# Shaping a nanobody against a YlxR domain-containing protein

An arginine on a loop of the target, just after an aspartate and a proline, is the landmark of this binding site. Its long side chain offers both a surface to pack against and a charged tip. The target is a YlxR domain-containing protein from Micrococcaceae, and the binder is a nanobody (VHH).

Target sequence: MVPVRTCIGCRREVAQDKAIRLALTAAQNAEPAPPLVVWDTDRALPGRGAWLHRQRECLETALKRKAFNRAFRRTVDPRTLELHDIIGTDG

Starting nanobody: QVQLQESGGGLVQPGGSLRLSCAASGFTFSNNWMYWVRQAPEKGLEWVSTIIPKYNIQYYKDSVKGRFTVSRDNAKNTLYLQMNSLKPEDAAQYYCATPKGRYSRLFYRGQGTQVTVSS

This is the structural model for those sequences.
């Protein structure tokens, strides 16, 4: 049985194997940004996770609606999240 | 060399306004995420605002939302922070910043500009 998750971009259900997990990097006293959100493609990072369809529209909607802050219940920095990392383009 | 230079700080009364500027050089300003951070005496650095280059999206610390507006002018390589309805707790040295690398928690920042709020 494959778990069903909610995509934080479009708010629709997605099978876990069709989505990508997002997780936070460990917080540091390094300045000045909030914790980074990263793709957790291997589902290996500890802590709270969030899920997103592997689609441009879902990432863009999540950025515009500030869905990452809501999903992680704190201010986070999604700057590392690029479409090239998840859409499977070679270039 | 990455260079950031803040200006526009000063002394204002509670409820007043200031507009900070940050002149940037040494990197492709229009492609970079830019940040405002501040440091009050005896406190660590505190994130204030972020502006995303590609999607024209701004993020704010909850306590400044609705009062502060971050903006950028890519033609002038300049970042701005409009601060309205200033409160004593906003008094701090304000810095603009940009990451040293995409995944780096280390930032380039300028010398800062002082904002003082007193009655």
């Amino acid at each position: 049985m494959v778990p069903v998750r909610t995509c934080i971009g479009c708010r629709r259900e997605v099978a876990q194997d069709k989505a990508i997990r997002l997780a936070l990097t460990a917080a540091q006293n390094a300045e000045p940004a909030p914790p980074l959100v990263v793709w957790d493609t291997d589902r290996a990072l500890p802590g709270r996770g969030a899920w997103l369809h592997r689609q441009r529209e879902c990432l863009e909607t999540a950025l515009k609606r500030k869905a990452f802050n809501r999903a992680f219940r704190r201010t986070v920095d999604p700057r590392t999240l690029e479409l090239h990392d998840i859409i499977g383009t070679d270039g | 060399q990455v260079q950031l230079q803040e200006s526009g700080g000063g002394l204002v009364q509670p409820g007043g306004s200031l507009r900070l500027s940050c002149a940037a050089s040494g990197f492709t300003f229009s492609n970079n995420w830019m940040y405002w951070v501040r440091q009050a005496p005896e406190k660590g650095l505190e994130w204030v605002s972020t502006i995303i280059p590609k999607y024209n999206i701004q993020y704010y610390k909850d306590s400044v939302k609705g009062r502060f507006t971050v903006s950028r002018d890519n033609a002038k390589n300049t970042l701005y922070l409009q601060m309205n309805s200033l409160k004593p707790e906003d008094a701090a040295q304000y810095y603009c910043a940009t990451p040293k690398g995409r995944y780096s928690r280390l930032f380039y920042r300028g010398q800062g500009t002082q904002v003082t709020v007193s009655s």

Every structure and binding outcome here is a computational prediction, not a measurement. Numbering runs sequentially along each chain, without an antibody scheme. CDR1, CDR2 and CDR3 are the nanobody's variable loops, supported by its framework. Each step is made on the running best and compared with it.

## Step 1: Y35K

If we swap in Y35K, does the binder hold onto the target any differently?

Result: Yes, its predicted hold is far weaker.

The binder's Y35, in CDR1, rests against the target's A33 and D77 and hydrogen-bonds to D77 and R79. With lysine, the model cannot place the binder reliably. Although lysine could pair with an aspartate, its charge seems a poor replacement for a ring with a well-placed hydroxyl. Y35 stays.

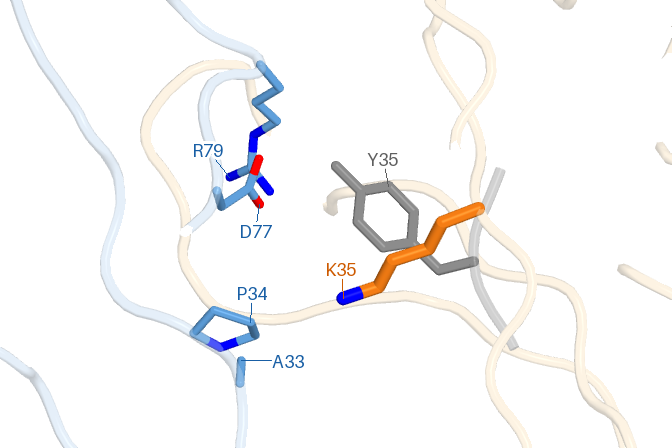
Y35K near target A33, P34, D77 and R79, with the old side chain in gray, the new one in orange and target residues in blue. These views use one predicted model apiece and draw its polar contacts as dashes; the text goes by what most predictions agree on, which may be fewer bonds.

## Step 2: L106T

If we make L106T, do we lose affinity?

Result: No, predicted affinity is about the same.

Neither leucine nor the smaller, more polar threonine keeps a consistent contact with the target from this CDR3 position, which probably explains the tolerance. The starting design remains the running best.

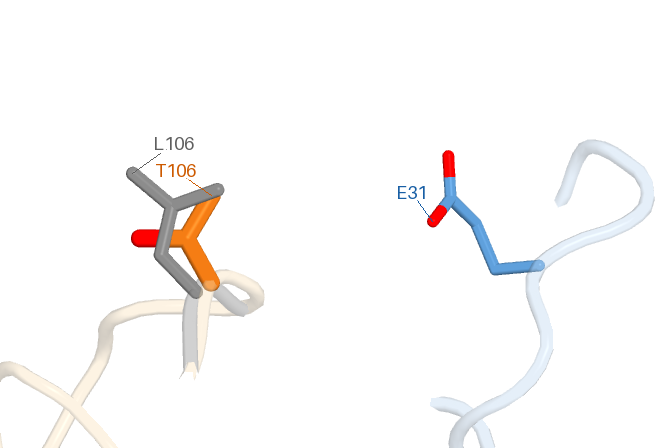
L106T, shown with target E31.

## Step 3: Y59E

Is Y59E harmful or helpful?

Result: Helpful, according to the prediction.

In CDR2, Y59 hydrogen-bonds to the backbone of target L63 and leans on K66. Glutamate gives up that hydrogen bond but stays against K66, forms a salt bridge with it, hydrogen-bonds to target N69 and touches T75. An acid appears to suit this lysine and its polar neighbor.

Other contacts shift too: the binder's framework W47 gains target P32 and A33, for example, while its Y55 leaves target E60. Y59E is carried forward.

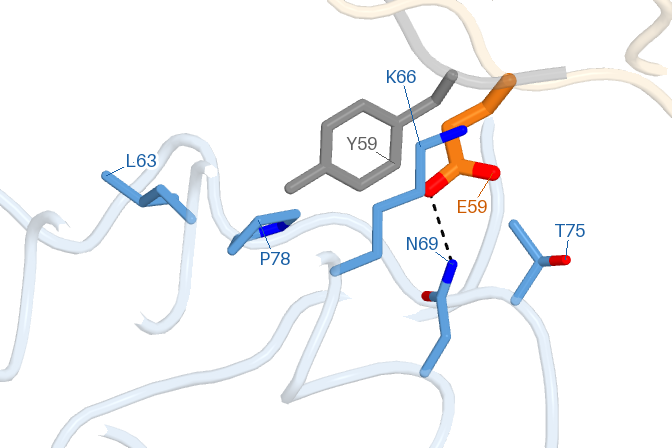
Y59E among target L63, K66, N69 and T75.

## Step 4: R105E

Does swapping in R105E change the binder's hold?

Result: Not really; the modelled hold is much as before.

In the running best, R105 of CDR3 hydrogen-bonds to target T25 and forms a salt bridge with E31. Glutamate loses both and lies against target Q28 instead. Since reversing the charge costs so little, that salt bridge may be worth little, or small shifts elsewhere may compensate. R105 is retained.

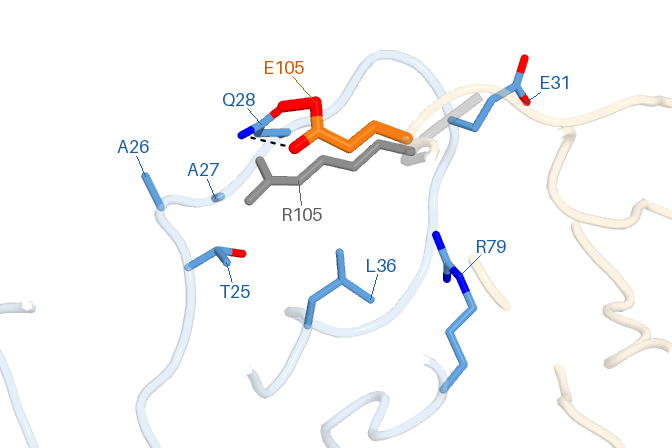
R105E with target residues including T25, Q28, E31 and L36.

## Step 5: Y35W

Does Y35W cost us affinity?

Result: Yes, predicted affinity falls sharply.

Tryptophan keeps this CDR1 position aromatic, yet no dependable bound arrangement emerges. It is bulkier than tyrosine and lacks the hydroxyl for bonding to target D77 and R79. Together with the lysine variant, this suggests that the site needs tyrosine's particular size and bonding geometry. Y35 stays.

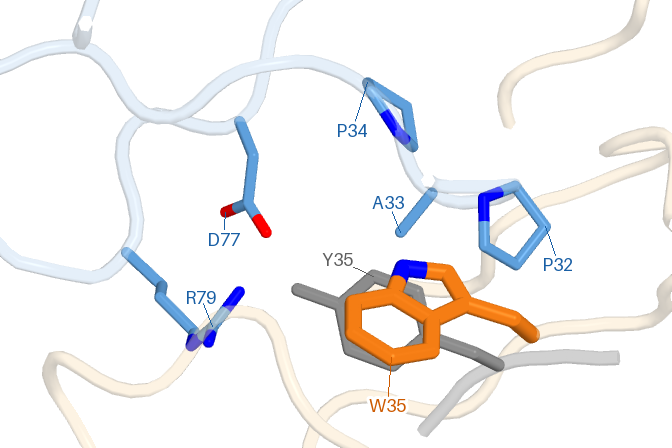
Y35W beside target P32, A33, D77 and R79.

## Step 6: W33Q and R102Y

Are W33Q and R102Y together harmful or helpful?

Result: Very harmful, the prediction indicates.

Beforehand, W33 in CDR1 lies against target P78 and R79. R102 in CDR3 makes hydrogen bonds at target R79 and T80 and salt bridges with E82 and D85. The pair removes both a broad ring and a positive charge, and the resulting complex is too uncertain to read. Either loss could be responsible, and neither substitution is kept.

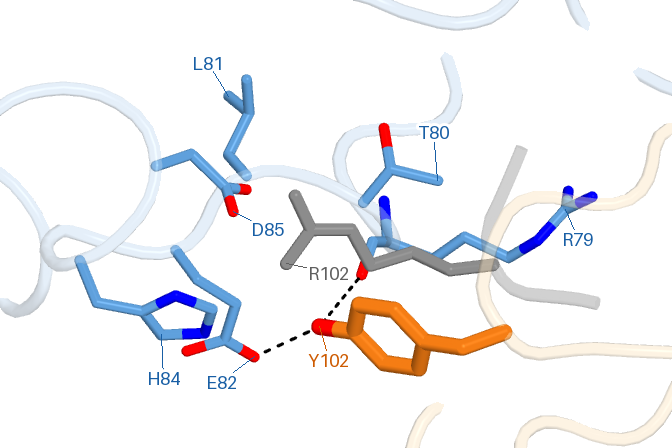
R102Y near target R79, T80, E82 and D85.

## Step 7: R105Y and F107L

If we swap in both R105Y and F107L, does the binder hold on any differently?

Result: Yes, it is predicted to lose much of its hold.

Both positions belong to CDR3. R105 reaches target T25 and E31, while the ring of F107 nestles against target P32, A33 and R79. The variant has no trustworthy placement on the target. Position 105 tolerates glutamate in step 4, which casts suspicion on F107L, but tyrosine at 105 could bring its own problems. The running best is unchanged.

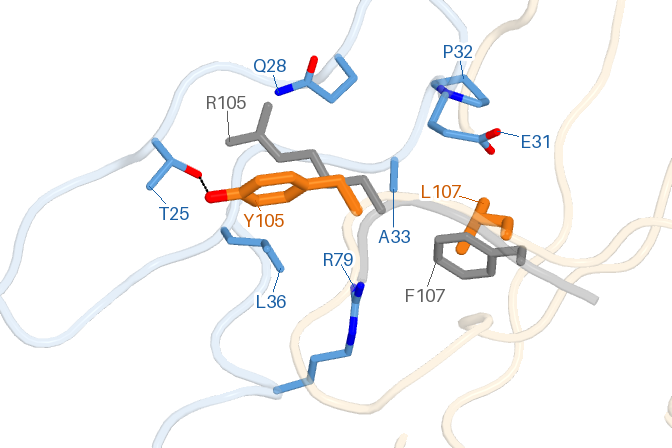
R105Y and F107L with target T25, E31, P32, A33 and R79.

## Step 8: F107M

If we make F107M, do we lose affinity?

Result: Yes, computed affinity drops a long way.

Methionine only grazes target A33 and R79, and the phenylalanine's contact with P32 is gone. The binder's framework V37 and W47 also lose target P32, and its Y35 loses A33. Hydrophobicity alone seems insufficient: a flat, rigid ring may help seat this target loop against the nanobody. F107 stays.

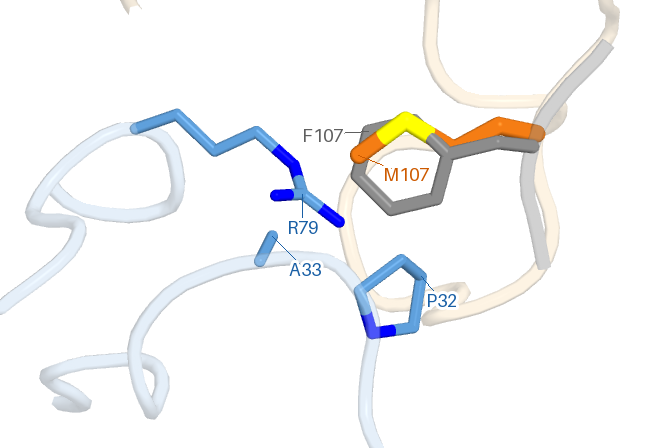
F107M beside target P32, A33 and R79.

## Step 9: E59Y and F107L

Is combining E59Y with F107L harmful or helpful?

Result: Harmful by a wide margin, as modelled.

Tyrosine at binder position 59 recovers the hydrogen bond to target L63's backbone but forfeits the K66 salt bridge and the bond to N69. Leucine at 107 touches target E31 in place of P32, A33 and R79. Step 3 already ranks tyrosine below glutamate, and the larger gap here suggests that leucine adds a cost. Both substitutions are set aside.

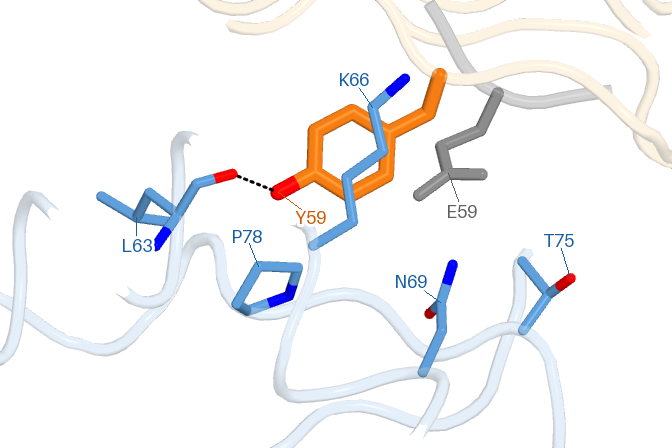
E59Y among target L63, K66, N69 and T75.

## Step 10: F107Y

With F107Y swapped in, does the binder hold the target any differently?

Result: Yes, it is expected to hold far less well.

Tyrosine adds just a hydroxyl to the ring that meets target P32, A33 and R79, yet the model no longer settles on a convincing complex. There may be no room for that group, or no hydrogen-bond partner to offset burying it. F107 is kept.

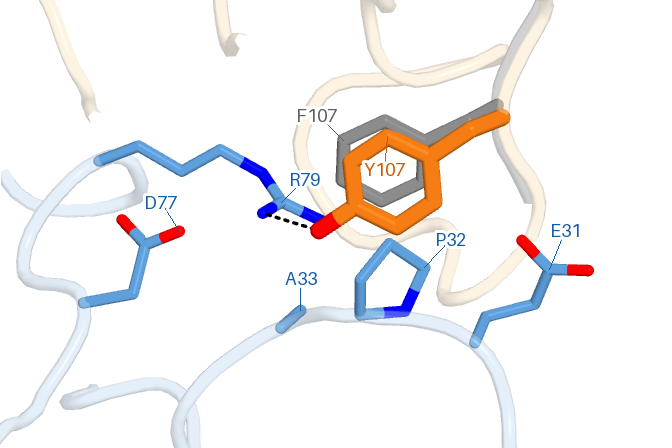
F107Y near target E31, P32, A33, D77 and R79.

## Step 11: Y103L

Do we lose affinity by making Y103L?

Result: No, we gain predicted affinity.

Tyrosine and leucine at this CDR3 position both rest on target T80, so that contact apparently needs no ring. Elsewhere, binder Y55 regains target E60 and binder R105 regains L36. However, binder Y35 and R102 lose hydrogen bonds to target R79, and R102 loses its salt bridge with E82. These mixed changes do not clearly explain the gain. Y103L joins Y59E in the running best.

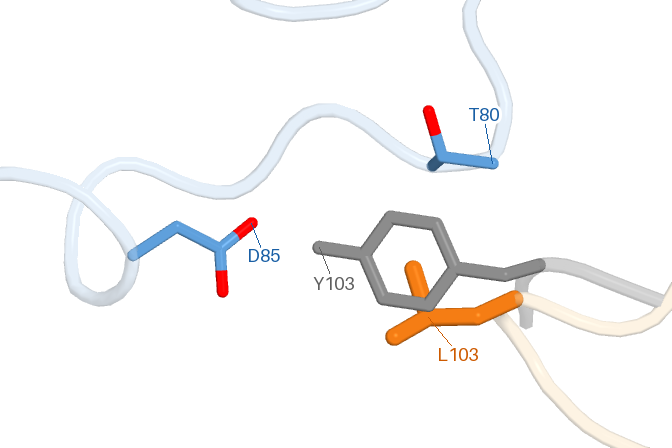
Y103L with target T80 and D85.

## Step 12: W33R

Is W33R harmful or helpful?

Result: Strongly harmful, by prediction.

Tryptophan in CDR1 presents a wide, flat face to target P78 and R79. With arginine, the binder's position becomes uncertain. Lost ring packing is a likely cause, perhaps compounded by placing a positive charge beside the target's own arginine. W33 stays.

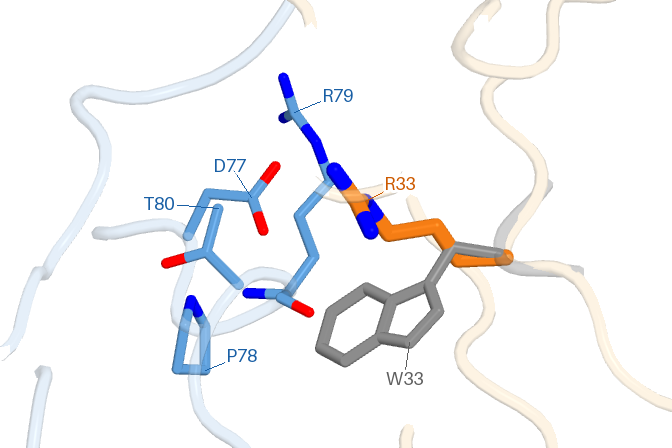
The W33R variant laid onto the earlier design's pose, with target D77, P78, R79 and T80.

## Step 13: I52S and Q58T

If we swap in I52S and Q58T, does the binder's hold change?

Result: Yes, it is predicted to hold on better.

Both substitutions lie in CDR2. Position 52 makes no lasting target contact before or after, and position 58 keeps its hydrogen bond to target K66 through the backbone. Binder Y35 recovers its bond to target R79, while binder Y55 leaves E60.

The smaller side chains may help the loop settle, but their own contacts do not explain the gain, and neither can be credited alone. Both are carried forward.

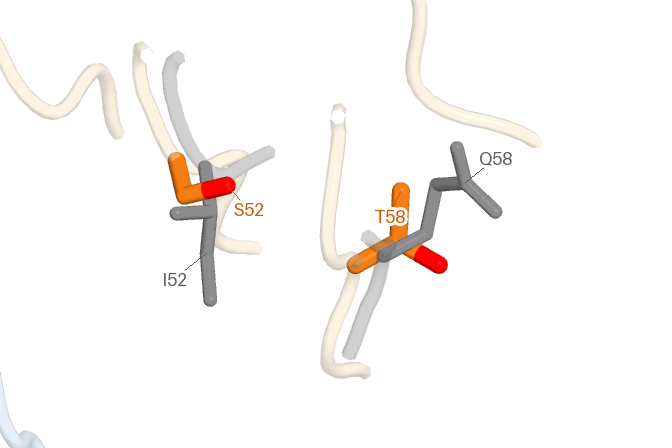
I52S and Q58T, with no target residue close enough to be drawn.

## Step 14: F107L

If we make F107L by itself, do we lose affinity?

Result: Yes, modelled affinity falls.

In the running best, F107 sits against target P32 and R79. Leucine maintains neither contact, and binder V37 also parts from P32. This isolates a cost for leucine, although the drop is smaller than for the pairs in steps 7 and 9, made on an earlier design. Its shorter, branched side chain probably cannot fill the ring's space. F107 remains.

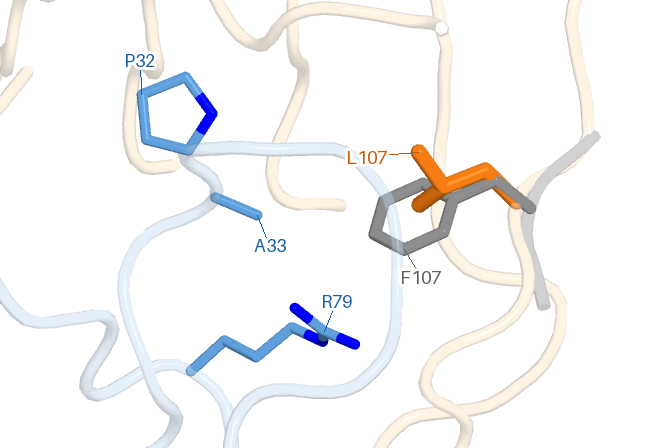
F107L beside target P32, A33 and R79.

## Step 15: Y55K

Does Y55K harm or help?

Result: It harms predicted binding.

Y55 in CDR2 now lies against K64 on a target helix. Lysine finds no stable partner, and contacts from binder I57 to target K66 and from binder F107 to target R79 also disappear. A ring can lie along a lysine's hydrocarbon stem, whereas a second lysine may be repelled. Y55 is retained.

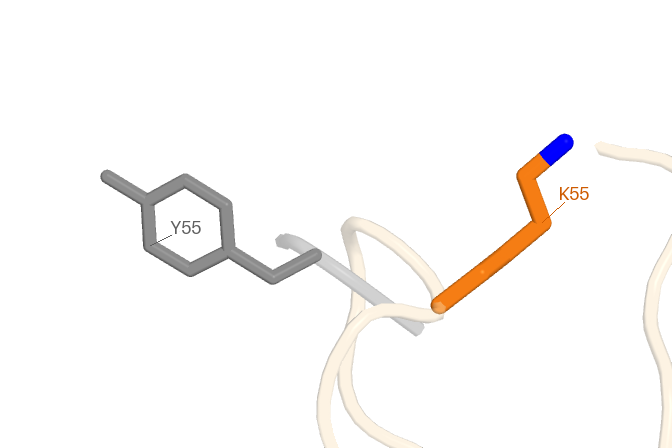
Y55K with the old binder laid onto the new pose and no target residue near enough to be drawn.

## Step 16: E59L

Does the E59L variant hold onto the target any differently?

Result: Yes, its computed hold weakens.

Leucine keeps the contact with target T75 but loses K66, including the salt bridge, and the hydrogen bond to N69. With both leucine and tyrosine ranking below glutamate, this CDR2 position appears to reward charge and polar bonding over packing alone. E59 stays.

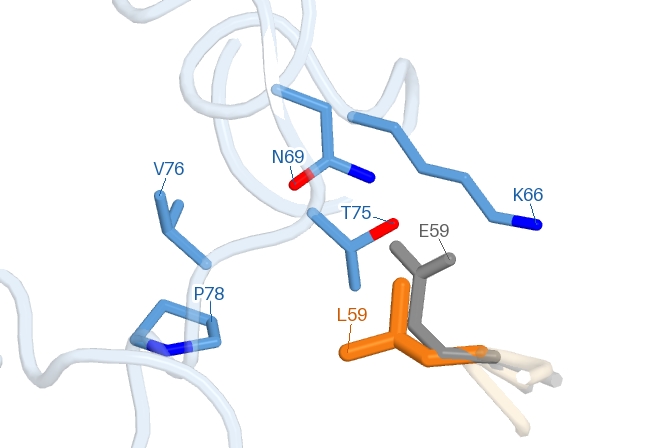
E59L among target K66, N69 and T75.

## Step 17: W33N

If we make W33N, do we lose affinity?

Result: Yes, affinity is predicted to fall.

Where tryptophan covers target P78 and R79, the small, polar asparagine merely brushes D77 and R79. Binder F107 also loses touch with R79. As with arginine at this CDR1 position, the missing aromatic surface is the likely reason. W33 is kept.

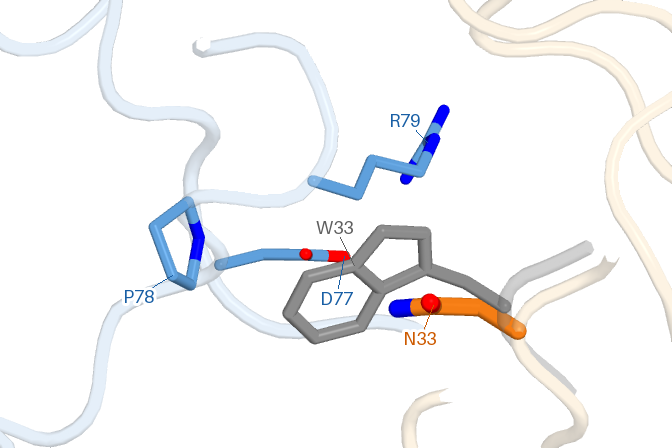
W33N near target D77, P78 and R79.

## What this target wants from a binder

The best design overall carries I52S, Q58T, Y59E and Y103L. It ranks far above the start in predicted binding, and its interface is modelled with confidence.

Final nanobody: QVQLQESGGGLVQPGGSLRLSCAASGFTFSNNWMYWVRQAPEKGLEWVSTISPKYNITEYKDSVKGRFTVSRDNAKNTLYLQMNSLKPEDAAQYYCATPKGRLSRLFYRGQGTQVTVSS

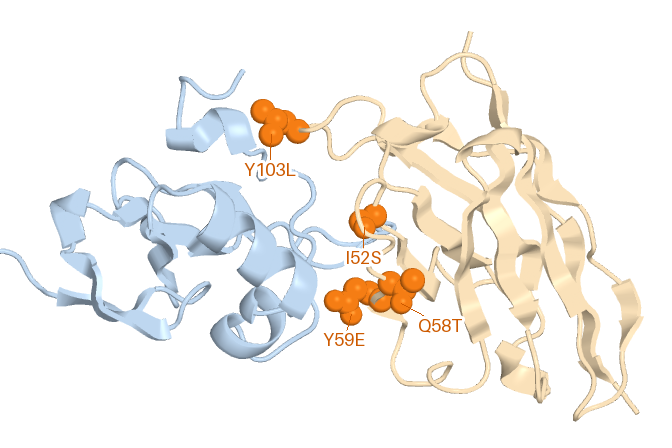
The whole final complex, with the target in pale blue, the binder in pale orange and the side chains that differ from the start as orange spheres.

The predictions favor specific aromatic side chains around the target's R79: binder W33 against P78 and R79, binder Y35 hydrogen-bonding to D77 and R79, and binder F107 against P32 and R79. The framework's V37 and W47, untested here, add packing along the target loop containing P32.

In CDR2, they favor glutamate at 59, facing target K66 and N69, and tyrosine over lysine at 55, beside target K64. Serine at 52 and threonine at 58 are favored as a pair. In CDR3, leucine is preferred to tyrosine at 103, against target T80, while positions 105 and 106 each tolerate the single substitution tried.

The predictions argue against placing a positive charge at binder positions 33, 35 or 55, removing the acid at 59, or shrinking the side chains at 33 and 107. They also discourage treating aromatic residues as interchangeable, since even Y35W and F107Y bring large predicted losses.